# Fitting a minibinder to the strand surface of a DUF4402 protein

The binder covers a patch of β-strands on a DUF4402 domain-containing protein, where nonpolar side chains lie alongside arginines and other polar groups. Every structure and binding verdict here comes from computation, with no experimental measurement behind it.

Target sequence: MVLKAKWTLSDLSPHLWAFASLTIFWSGQAAAQTAGSTHGVANAEVVAPIRAVPLADLSFGGISVDQGGAGEVRVDSSGSTVEYLQAAKPQCGGMQECAPHPARFAVFGAADQTYAVSLPSQIVAYGRRTGRGLDVSGLEMRSINAPSQSSGGRLDGAGQDTFFVGGILSVPAGTQSDAFTAELPVTVFYN

Starting 63-residue minibinder: MRYRLEFTLVEFDDYLYAAAEIYDVDDDELVEVRLLDEVEATPENRERLEELLRREYERYRRQ

Modelled complex:
Amino acid sequence: MVLKAKWTLSDLSPHLWAFASLTIFWSGQAAAQTAGSTHGVANAEVVAPIRAVPLADLSFGGISVDQGGAGEVRVDSSGSTVEYLQAAKPQCGGMQECAPHPARFAVFGAADQTYAVSLPSQIVAYGRRTGRGLDVSGLEMRSINAPSQSSGGRLDGAGQDTFFVGGILSVPAGTQSDAFTAELPVTVFYN
Amino acid sequence: MRYRLEFTLVEFDDYLYAAAEIYDVDDDELVEVRLLDEVEATPENRERLEELLRREYERYRRQ
């Protein structure tokens, strides 16, 4: 019965319940559930699931194109460099919401582990006013903990890292002035 | 070195993440994001995390 589990009675001691609780608890948190993937080593062990949580979208800010020409806007993963190329120009109506910025993600998982990031080759940024979709390419990342890694990062002793993603917005001729942002799907997984 | 903290609540993939973003005051660069709690996105949990962040912000502000 019943309580098979119930007896537990006795054993109402924490260690028997700990086994049952651990099993139920871990099966609910098994690495198979997280946005990151846990490459499988092994046996009955469960590693902390890795996950990347978006903190900021990739924003190219407000943009206009000069005299019907085409242009590009480049937002770099280091966070402070924005280039407006060809006919693209910043269109700053307010002050602070005008500034472009890279996408930003917090990563959580097992302490001291390295991880990889899978980025799409292309995404779409949408104009806040017009809803116009423009192509974003050249996605590239930078981890705070491992800035020399081009496709991943490293979790620190608290099991945390942060990374940024920059990209290149293509702005065709005739694009109406607007502010463009993109939601960026990423996948993280332990190495 | 002095740090500036910003507290954030993010909903993603049916979960809520309460975190502190830690900035270096001198160059305003993000140094670290520290997870405070991670729970399923329910109204009860959102209310609980909003209160947690309010308490953390007030504790930080009193420094």
């Amino acid at each position: 019965m019943v309580l098979k589990a119930k007896w537990t009675l006795s054993d109402l001691s924490p260690h028997l319940w700990a086994f049952a609780s651990l099993t139920i608890f871990w099966s609910g948190q098994a690495a198979a559930q997280t946005a990151g993937s846990t490459h499988g080593v092994a046996n009955a062990e469960v590693v902390a699931p890795i996950r990347a949580v978006p903190l900021a979208d990739l924003s190219f800010g407000g943009i206009s194109v000069d005299q019907g020409g085409a242009g590009e806007v480049r937002v770099d993963s280091s966070g402070s460099t924005v280039e407006y190329l060809q006919a693209a120009k910043p269109q700053c109506g307010g002050m602070q919401e005008c500034a472009p910025h890279p996408a930003r993600f917090a990563v959580f998982g097992a302490a001291d582990q390295t991880y990889a990031v899978s980025l799409p080759s292309q995404i779409v940024a949408y104009g806040r006013r017009t809803g116009r979709g423009l192509d974003v390419s050249g996605l590239e990342m930078r981890s705070i903990n491992a800035p020399s890694q081009s496709s991943g990062g490293r979790l620190d002793g608290a099991g945390q890292d942060t990374f940024f993603v920059g990209g290149i917005l293509s702005v065709p001729a005739g694009t109406q002035s607007d502010a463009f942002t993109a939601e960026l799907p990423v996948t993280v997984f332990y190495n | 070195m002095r740090y500036r903290l910003e507290f954030t609540l993010v909903e993603f993939d049916d979960y809520l993440y309460a975190a502190a973003e830690i900035y270096d005051v001198d160059d305003d660069e993000l140094v670290e994001v520290r997870l405070l709690d991670e729970v399923e996105a329910t109204p009860e949990n959102r209310e609980r995390l909003e209160e947690l962040l309010r308490r953390e912000y007030e504790r930080y502000r009193r420094q």

Each variant is made from, and compared with, the best design so far, which I call the parent.

## 1. Leu35Trp

Leu35, on binder strand 3, rests against target Phe108 and hydrogen-bonds through its backbone to target Gln160. The modeled complex suggests that Leu35Trp greatly loosens binding. No reliable pose emerges, possibly because the rigid indole is too large for a space that suits leucine. Leu35 stays.

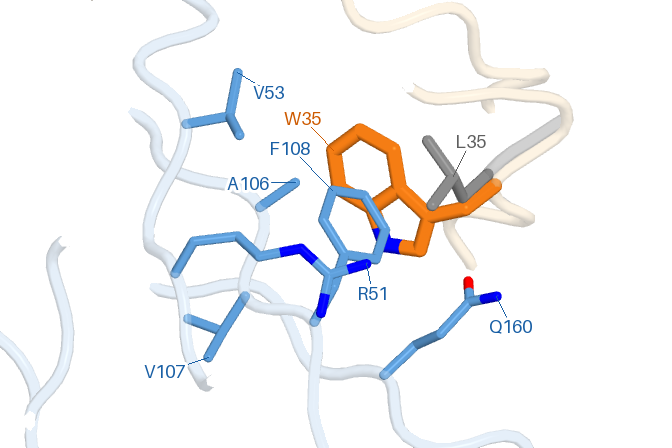
Leu35Trp laid onto the parent's pose, with the old side chain gray, the new one orange, and target residues including Phe108 and Gln160 blue. Throughout, dashed lines are the polar contacts of just the one model drawn; some don't hold up in repeat predictions, and the text doesn't count them.

## 2. Val10Ile and Arg34Gln

Val10 on strand 1 contacts target Val53, while Arg34 on strand 3 only grazes target Gln160. With Val10Ile and Arg34Gln, the binder is predicted to be looser than the parent. Its placement is uncertain, so the contacts cannot tell us whether the extra carbon or the lost charge matters. Neither substitution is kept.

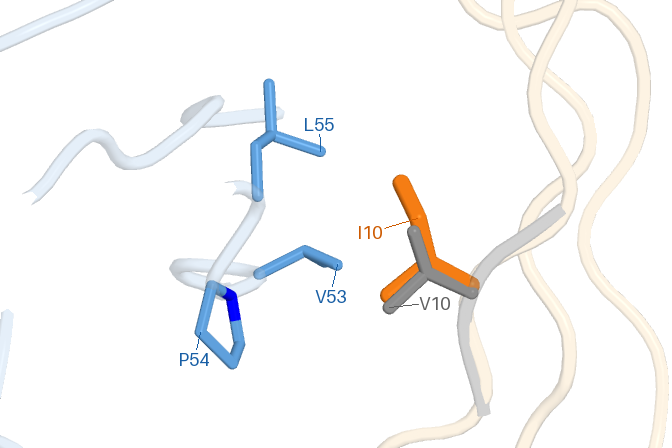
Val10Ile laid onto the parent's pose, beside target Val53, Pro54 and Leu55.

## 3. Val33Ala

Val33 on strand 3 nestles against target Leu55, Ala106 and Thr162. Introducing Val33Ala sharply decreases predicted affinity, and the binder finds no dependable pose. Removing valine's two methyl groups probably leaves this mostly nonpolar patch underfilled. The parent keeps valine.

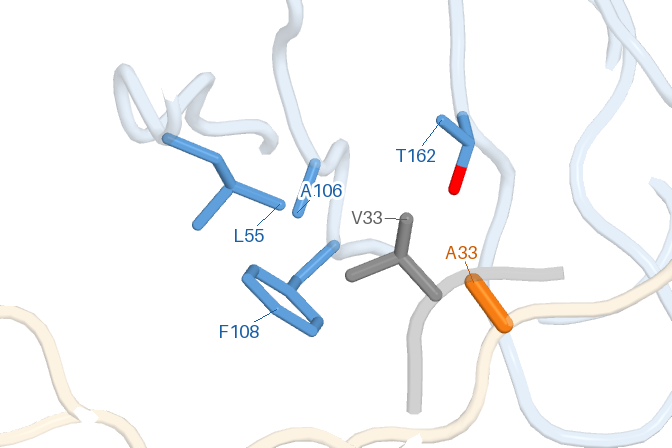
Val33Ala with target Leu55, Ala106, Phe108 and Thr162.

## 4. Glu21Leu and Glu38Asp

Glu21 on strand 2 forms a salt bridge with target Arg104, as Glu38 on strand 3 does with target Arg51. The calculation flags Glu21Leu with Glu38Asp as an affinity loss, and both are dropped. The pose is unresolved. Leucine cannot pair with arginine and the shorter aspartate may not reach, so either could be responsible.

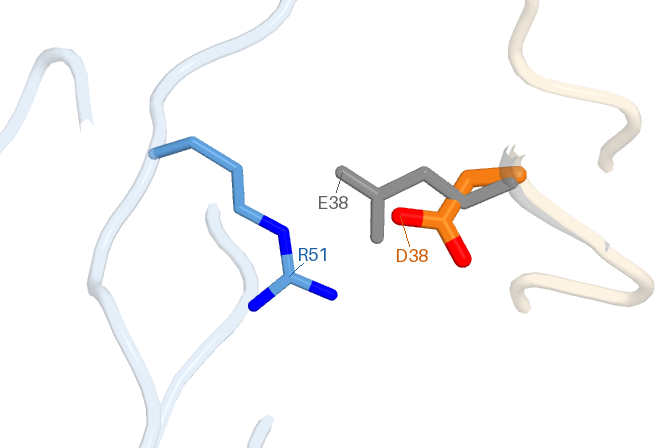
Glu38Asp laid onto the parent's pose, next to target Arg51.

## 5. Glu38Arg

This substitution reverses the charge of binder Glu38, the partner of target Arg51. With Glu38Arg, the modeled complex seems far more loosely bound and has no trustworthy arrangement. The likely reason is that an attractive pair becomes two repelling arginines. Glu38 remains.

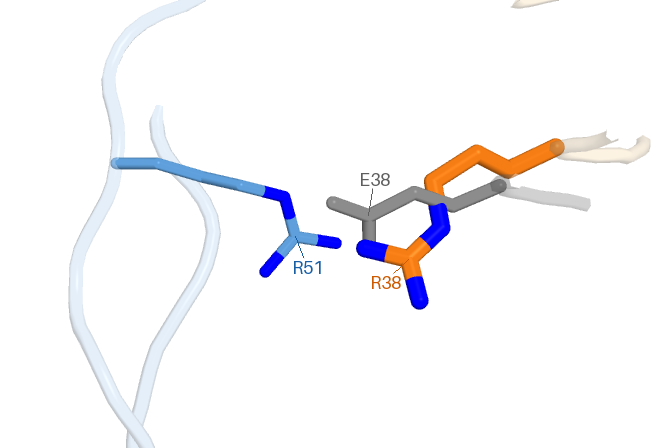
Glu38Arg with target Arg51.

## 6. Glu21Ser and Leu35Met

Binder Glu21 pairs with target Arg104, and binder Leu35 leans on target Phe108. Together, Glu21Ser and Leu35Met are expected to weaken binding, so the parent stands. No pose is clear enough to interpret. Serine gives up the charge and methionine trades a branched shape for a flexible one, but their effects cannot be separated here.

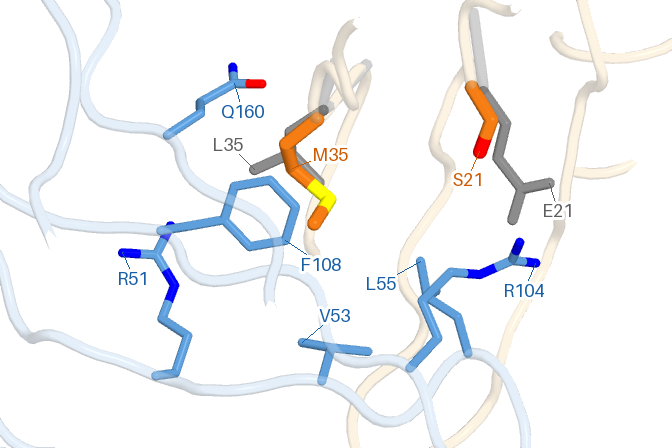
Leu35Met and Glu21Ser laid onto the parent's pose, near target Arg104, Phe108 and Gln160.

## 7. Leu30Phe

Leu30 on strand 3 lies against target Arg104 and Phe164. Modeling suggests that Leu30Phe tightens binding, and this variant becomes the parent.

Phe30 keeps those partners and also reaches target Ile144, in a loop, and Thr162. The pose shifts, and binder Val33 lets go of Thr162. A broad, flat ring plausibly covers this patch better than leucine, and aromatic rings generally pack well against both arginine and phenylalanine.

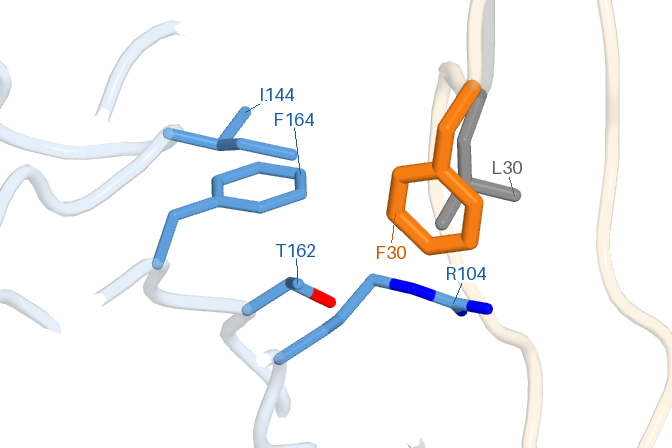
Leu30Phe with target Arg104, Ile144, Thr162 and Phe164, the old binder laid onto the new pose.

## 8. Glu6Tyr

Glu6 on strand 1 makes a salt bridge with target Lys6. The Glu6Tyr binder is predicted to be looser than the parent and is set aside. Tyr6 finds no lasting partner, and the binder moves, pulling Phe30 off target Ile144 and Thr162.

Binder Glu29 gains a salt bridge to target Arg142, and binder Glu32 escapes the like charge of target Asp156. Apparently these do not repay the lost pairing and packing.

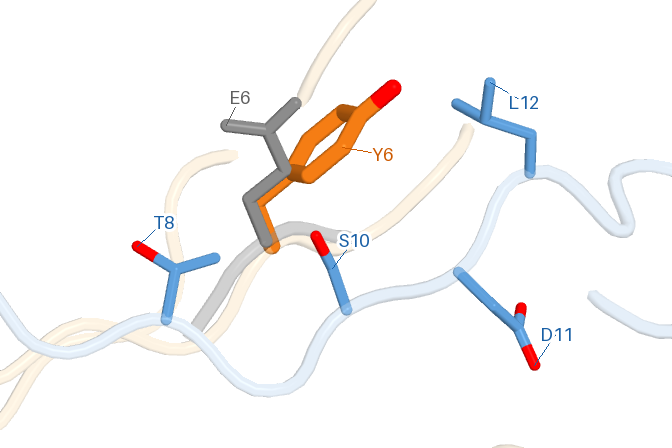
Glu6Tyr with target Thr8, Ser10, Asp11 and Leu12, the old binder laid onto the new pose.

## 9. Phe12His and Glu29Ala

Phe12 on strand 1 covers target Val53 and Pro54, whereas Glu29 on strand 3 has no consistent target contact. Introducing Phe12His and Glu29Ala increases predicted affinity, and both join the parent.

In the adjusted pose, His12 preserves the packing and adds a hydrogen bond to the backbone of target Ala52, while Ala29 remains unengaged. A ring that both packs and hydrogen-bonds is an attractive explanation, although neither substitution is tested alone.

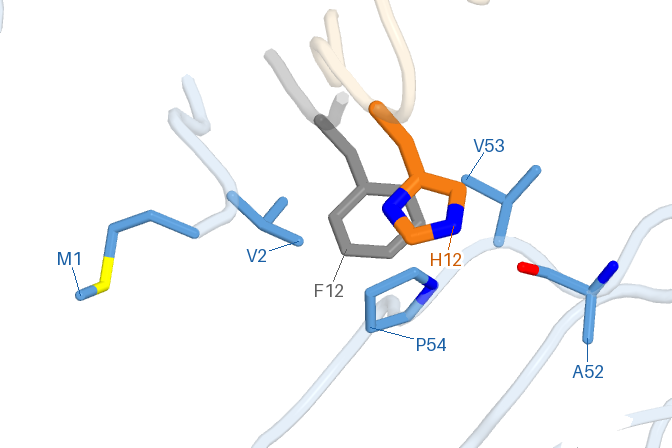
Phe12His with target residues including Ala52, Val53 and Pro54.

## 10. Glu6Gly and Tyr57His

Binder Glu6 pairs with target Lys6, and Tyr57 on the binder's helix sits against target Trp7 and Leu9. With Glu6Gly and Tyr57His, the computed complex seems much more loosely bound, and neither is retained. No convincing pose forms. Glycine removes the charge and may destabilize the strand, while histidine offers less nonpolar surface than tyrosine.

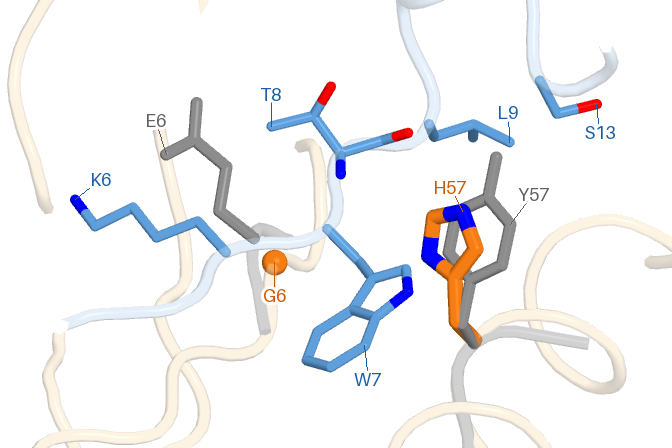
Tyr57His and Glu6Gly laid onto the parent's pose, near target Lys6, Trp7 and Leu9.

## 11. Phe7Leu and Arg34Glu

Phe7 on strand 1 brushes target Lys6 and Trp7, and in this parent binder Arg34 forms a salt bridge with target Asp156. The predicted effect of Phe7Leu with Arg34Glu is to weaken binding severely, so both are discarded. The binder cannot be placed reliably. Repulsion between Glu34 and Asp156 is a reasonable suspect, though Leu7 may contribute.

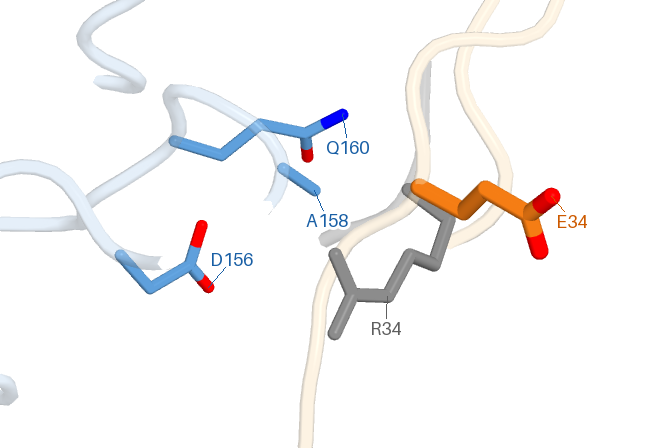
Arg34Glu laid onto the parent's pose, beside target Asp156, Ala158 and Gln160.

## 12. Tyr15Arg

Tyr15 on strand 2 makes no persistent contact with the target. The modeled complex suggests that Tyr15Arg leaves binding about the same. Arginine finds no partner either, which probably explains why so different a side chain matters so little. The parent is unchanged.

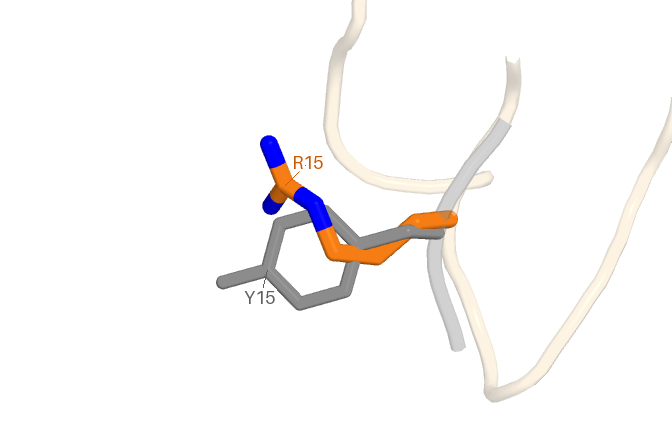
Tyr15Arg, with no target residue near enough to draw.

## 13. Glu11Ser and Tyr60Leu

Glu11 on strand 1 shares a backbone-to-backbone hydrogen bond with target Leu3, while Tyr60 on the helix has no regular target partner. With Glu11Ser and Tyr60Leu, the binder is predicted to be far looser, and the parent stands.

Ser11 keeps the backbone bond, and Leu60 reaches target Leu9 and Ala20. As the pose moves, binder Tyr3 gains backbone hydrogen bonds to target Asp11 and Leu12 and meets Pro14. These contacts do not explain the loss, a reminder that added contacts need not mean a better interface.

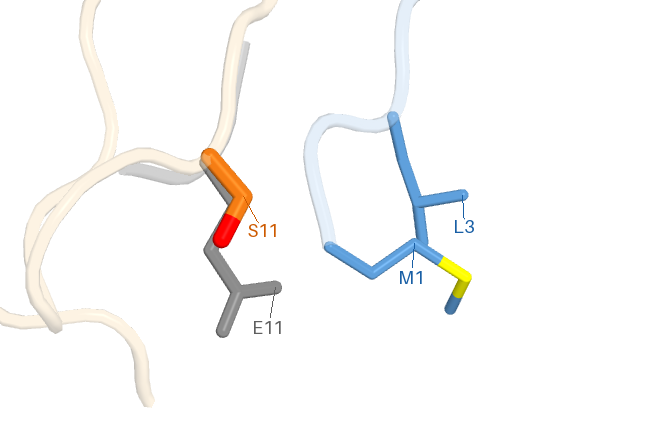
Glu11Ser with target Met1 and Leu3, the old binder laid onto the new pose.

## 14. Phe7Leu and Leu53Phe

Binder Phe7 skims target Lys6 and Trp7, and Leu53 on the helix presses against that same tryptophan. Introducing Phe7Leu and Leu53Phe decreases predicted affinity, so neither carries forward.

Both new side chains contact Trp7 in a shifted pose. Binder Phe53 and Glu56 meet target Phe25, while binder Tyr3 and Leu5 reach target Pro14 and Trp17, respectively. The added packing leaves the decline unexplained.

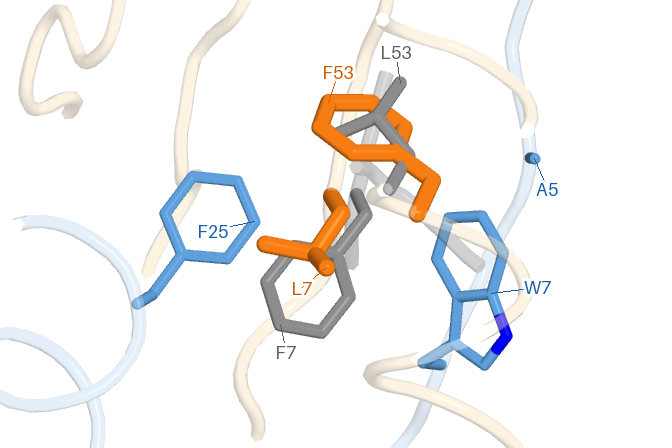
Phe7Leu and Leu53Phe with target Ala5, Trp7 and Phe25, the old binder laid onto the new pose.

## 15. Tyr60Ile

This variant changes only Tyr60, a helix residue with no stable hold on the target. The calculation flags Tyr60Ile as an affinity loss, and tyrosine stays.

Ile60 touches target Leu9 and the binder repositions, with its Arg2 pairing with target Asp11 and its Tyr3 making backbone bonds to target Asp11 and Leu12. Both replacements of Tyr60 thus accompany extra contact with the target's N-terminal stretch, which may compete with a better fit elsewhere.

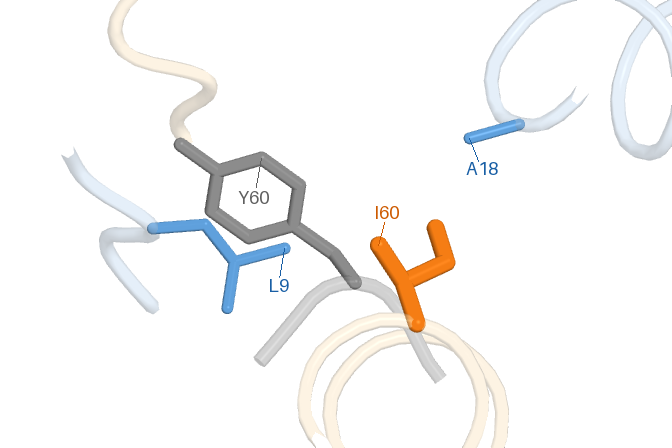
Tyr60Ile with target Leu9 and Ala18, the old binder laid onto the new pose.

## 16. Glu11Gln and Tyr57Ile

Binder Glu11 bonds backbone to backbone with target Leu3, and binder Tyr57 spans target Trp7 and Leu9. With Glu11Gln and Tyr57Ile, the modeled complex seems far more loosely bound, and both are dropped.

The backbone bond survives a change of pose, but Ile57 retains only Trp7. Reduced packing or the missing charge at position 11 could be responsible, since neither position is ever changed alone.

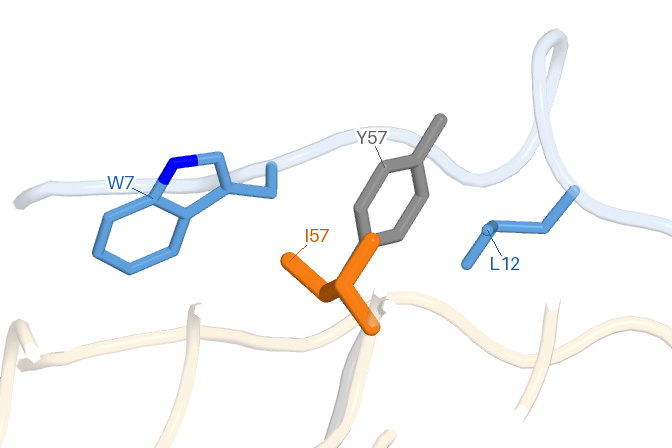
Tyr57Ile with target Trp7 and Leu12, the old binder laid onto the new pose.

## 17. Glu6Ala and Phe7Trp

On strand 1, Glu6 pairs with target Lys6, and Phe7 lightly touches target Lys6 and Trp7. Glu6Ala with Phe7Trp is expected to weaken binding, so the parent remains. Neither new residue holds a target contact. Losing the salt bridge would fit every variant at position 6, although the bulkier tryptophan may also matter.

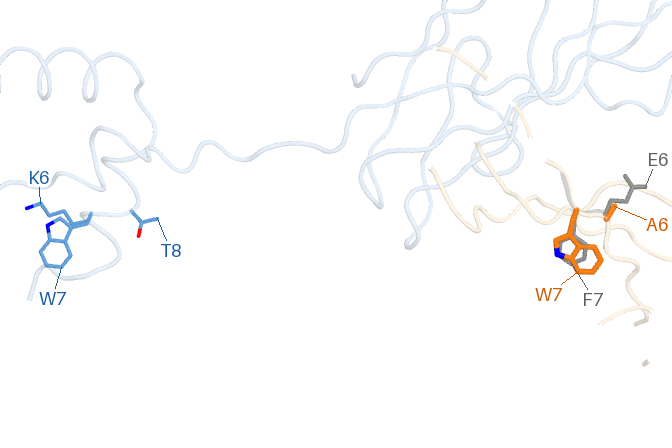
Glu6Ala and Phe7Trp with target Lys6, Trp7 and Thr8.

## 18. Tyr15Arg and Ala19Leu

Tyr15 and Ala19 both sit on strand 2 without a sustained target contact. Modeling suggests that Tyr15Arg with Ala19Leu tightens binding, and both are kept.

The pose shifts and Leu19 reaches target Phe108, while Arg15 still has no partner. Because Tyr15Arg alone makes little difference to this same parent, Ala19Leu probably supplies the gain, extending a nonpolar side chain to a ring that alanine is too short to meet.

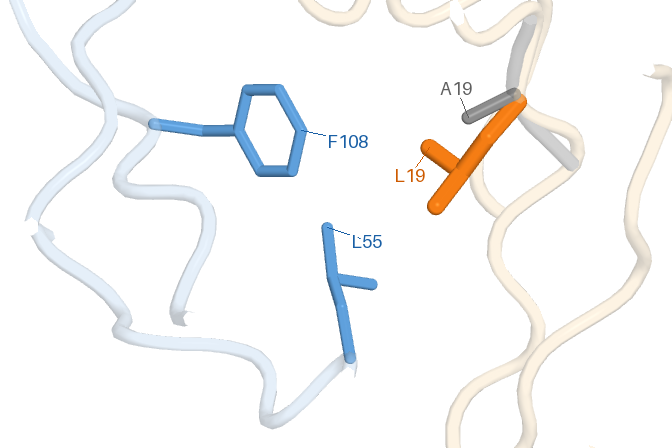
Ala19Leu with target Leu55 and Phe108.

## The best design and what this target wants

Variant 18 is the best overall, carrying Phe12His, Tyr15Arg, Ala19Leu, Glu29Ala and Leu30Phe. It is predicted to bind far better than the starting design, with a confidently modeled interface.

Final sequence: MRYRLEFTLVEHDDRLYALAEIYDVDDDAFVEVRLLDEVEATPENRERLEELLRREYERYRRQ

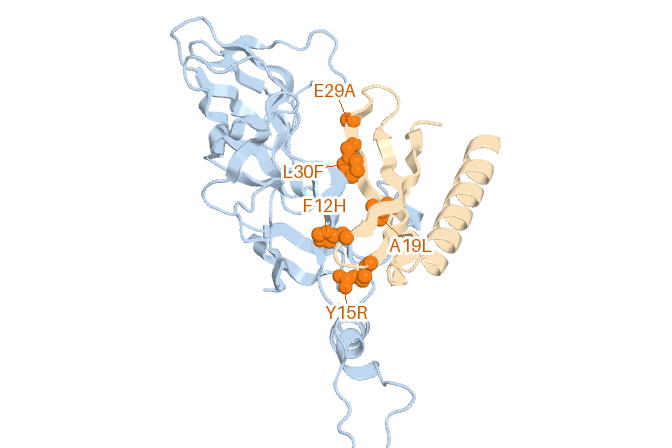
The whole final complex, with the target pale blue, the binder pale orange and side chains that differ from the start as orange spheres.

The predictions favor well-sized nonpolar side chains across the target's strands. Binder Tyr17, Leu19 and Leu35 gather around target Phe108, and binder Val10, His12 and Tyr17 cover target Val53. Position 30 prefers an aromatic ring to leucine against target Arg104, Ile144, Thr162 and Phe164. At position 12, a polar ring can pack while bonding to the backbone of target Ala52.

They also favor keeping glutamates at binder positions 21 and 38, opposite target Arg104 and Arg51, with the cleaner evidence at position 38.

The changes to avoid are a positive charge at 38, tryptophan at 35 and alanine at 33, although Val33 is not among the final design's main contacts. Variants that disturb binder Glu6, Phe7, Glu11, Arg34 or Tyr57 also fare poorly, mostly as paired substitutions that leave the cause open. Extra contacts along the target's N-terminal stretch bring no predicted benefit, so the favored approach is to fill out the packing on the strand surface while preserving its salt bridges.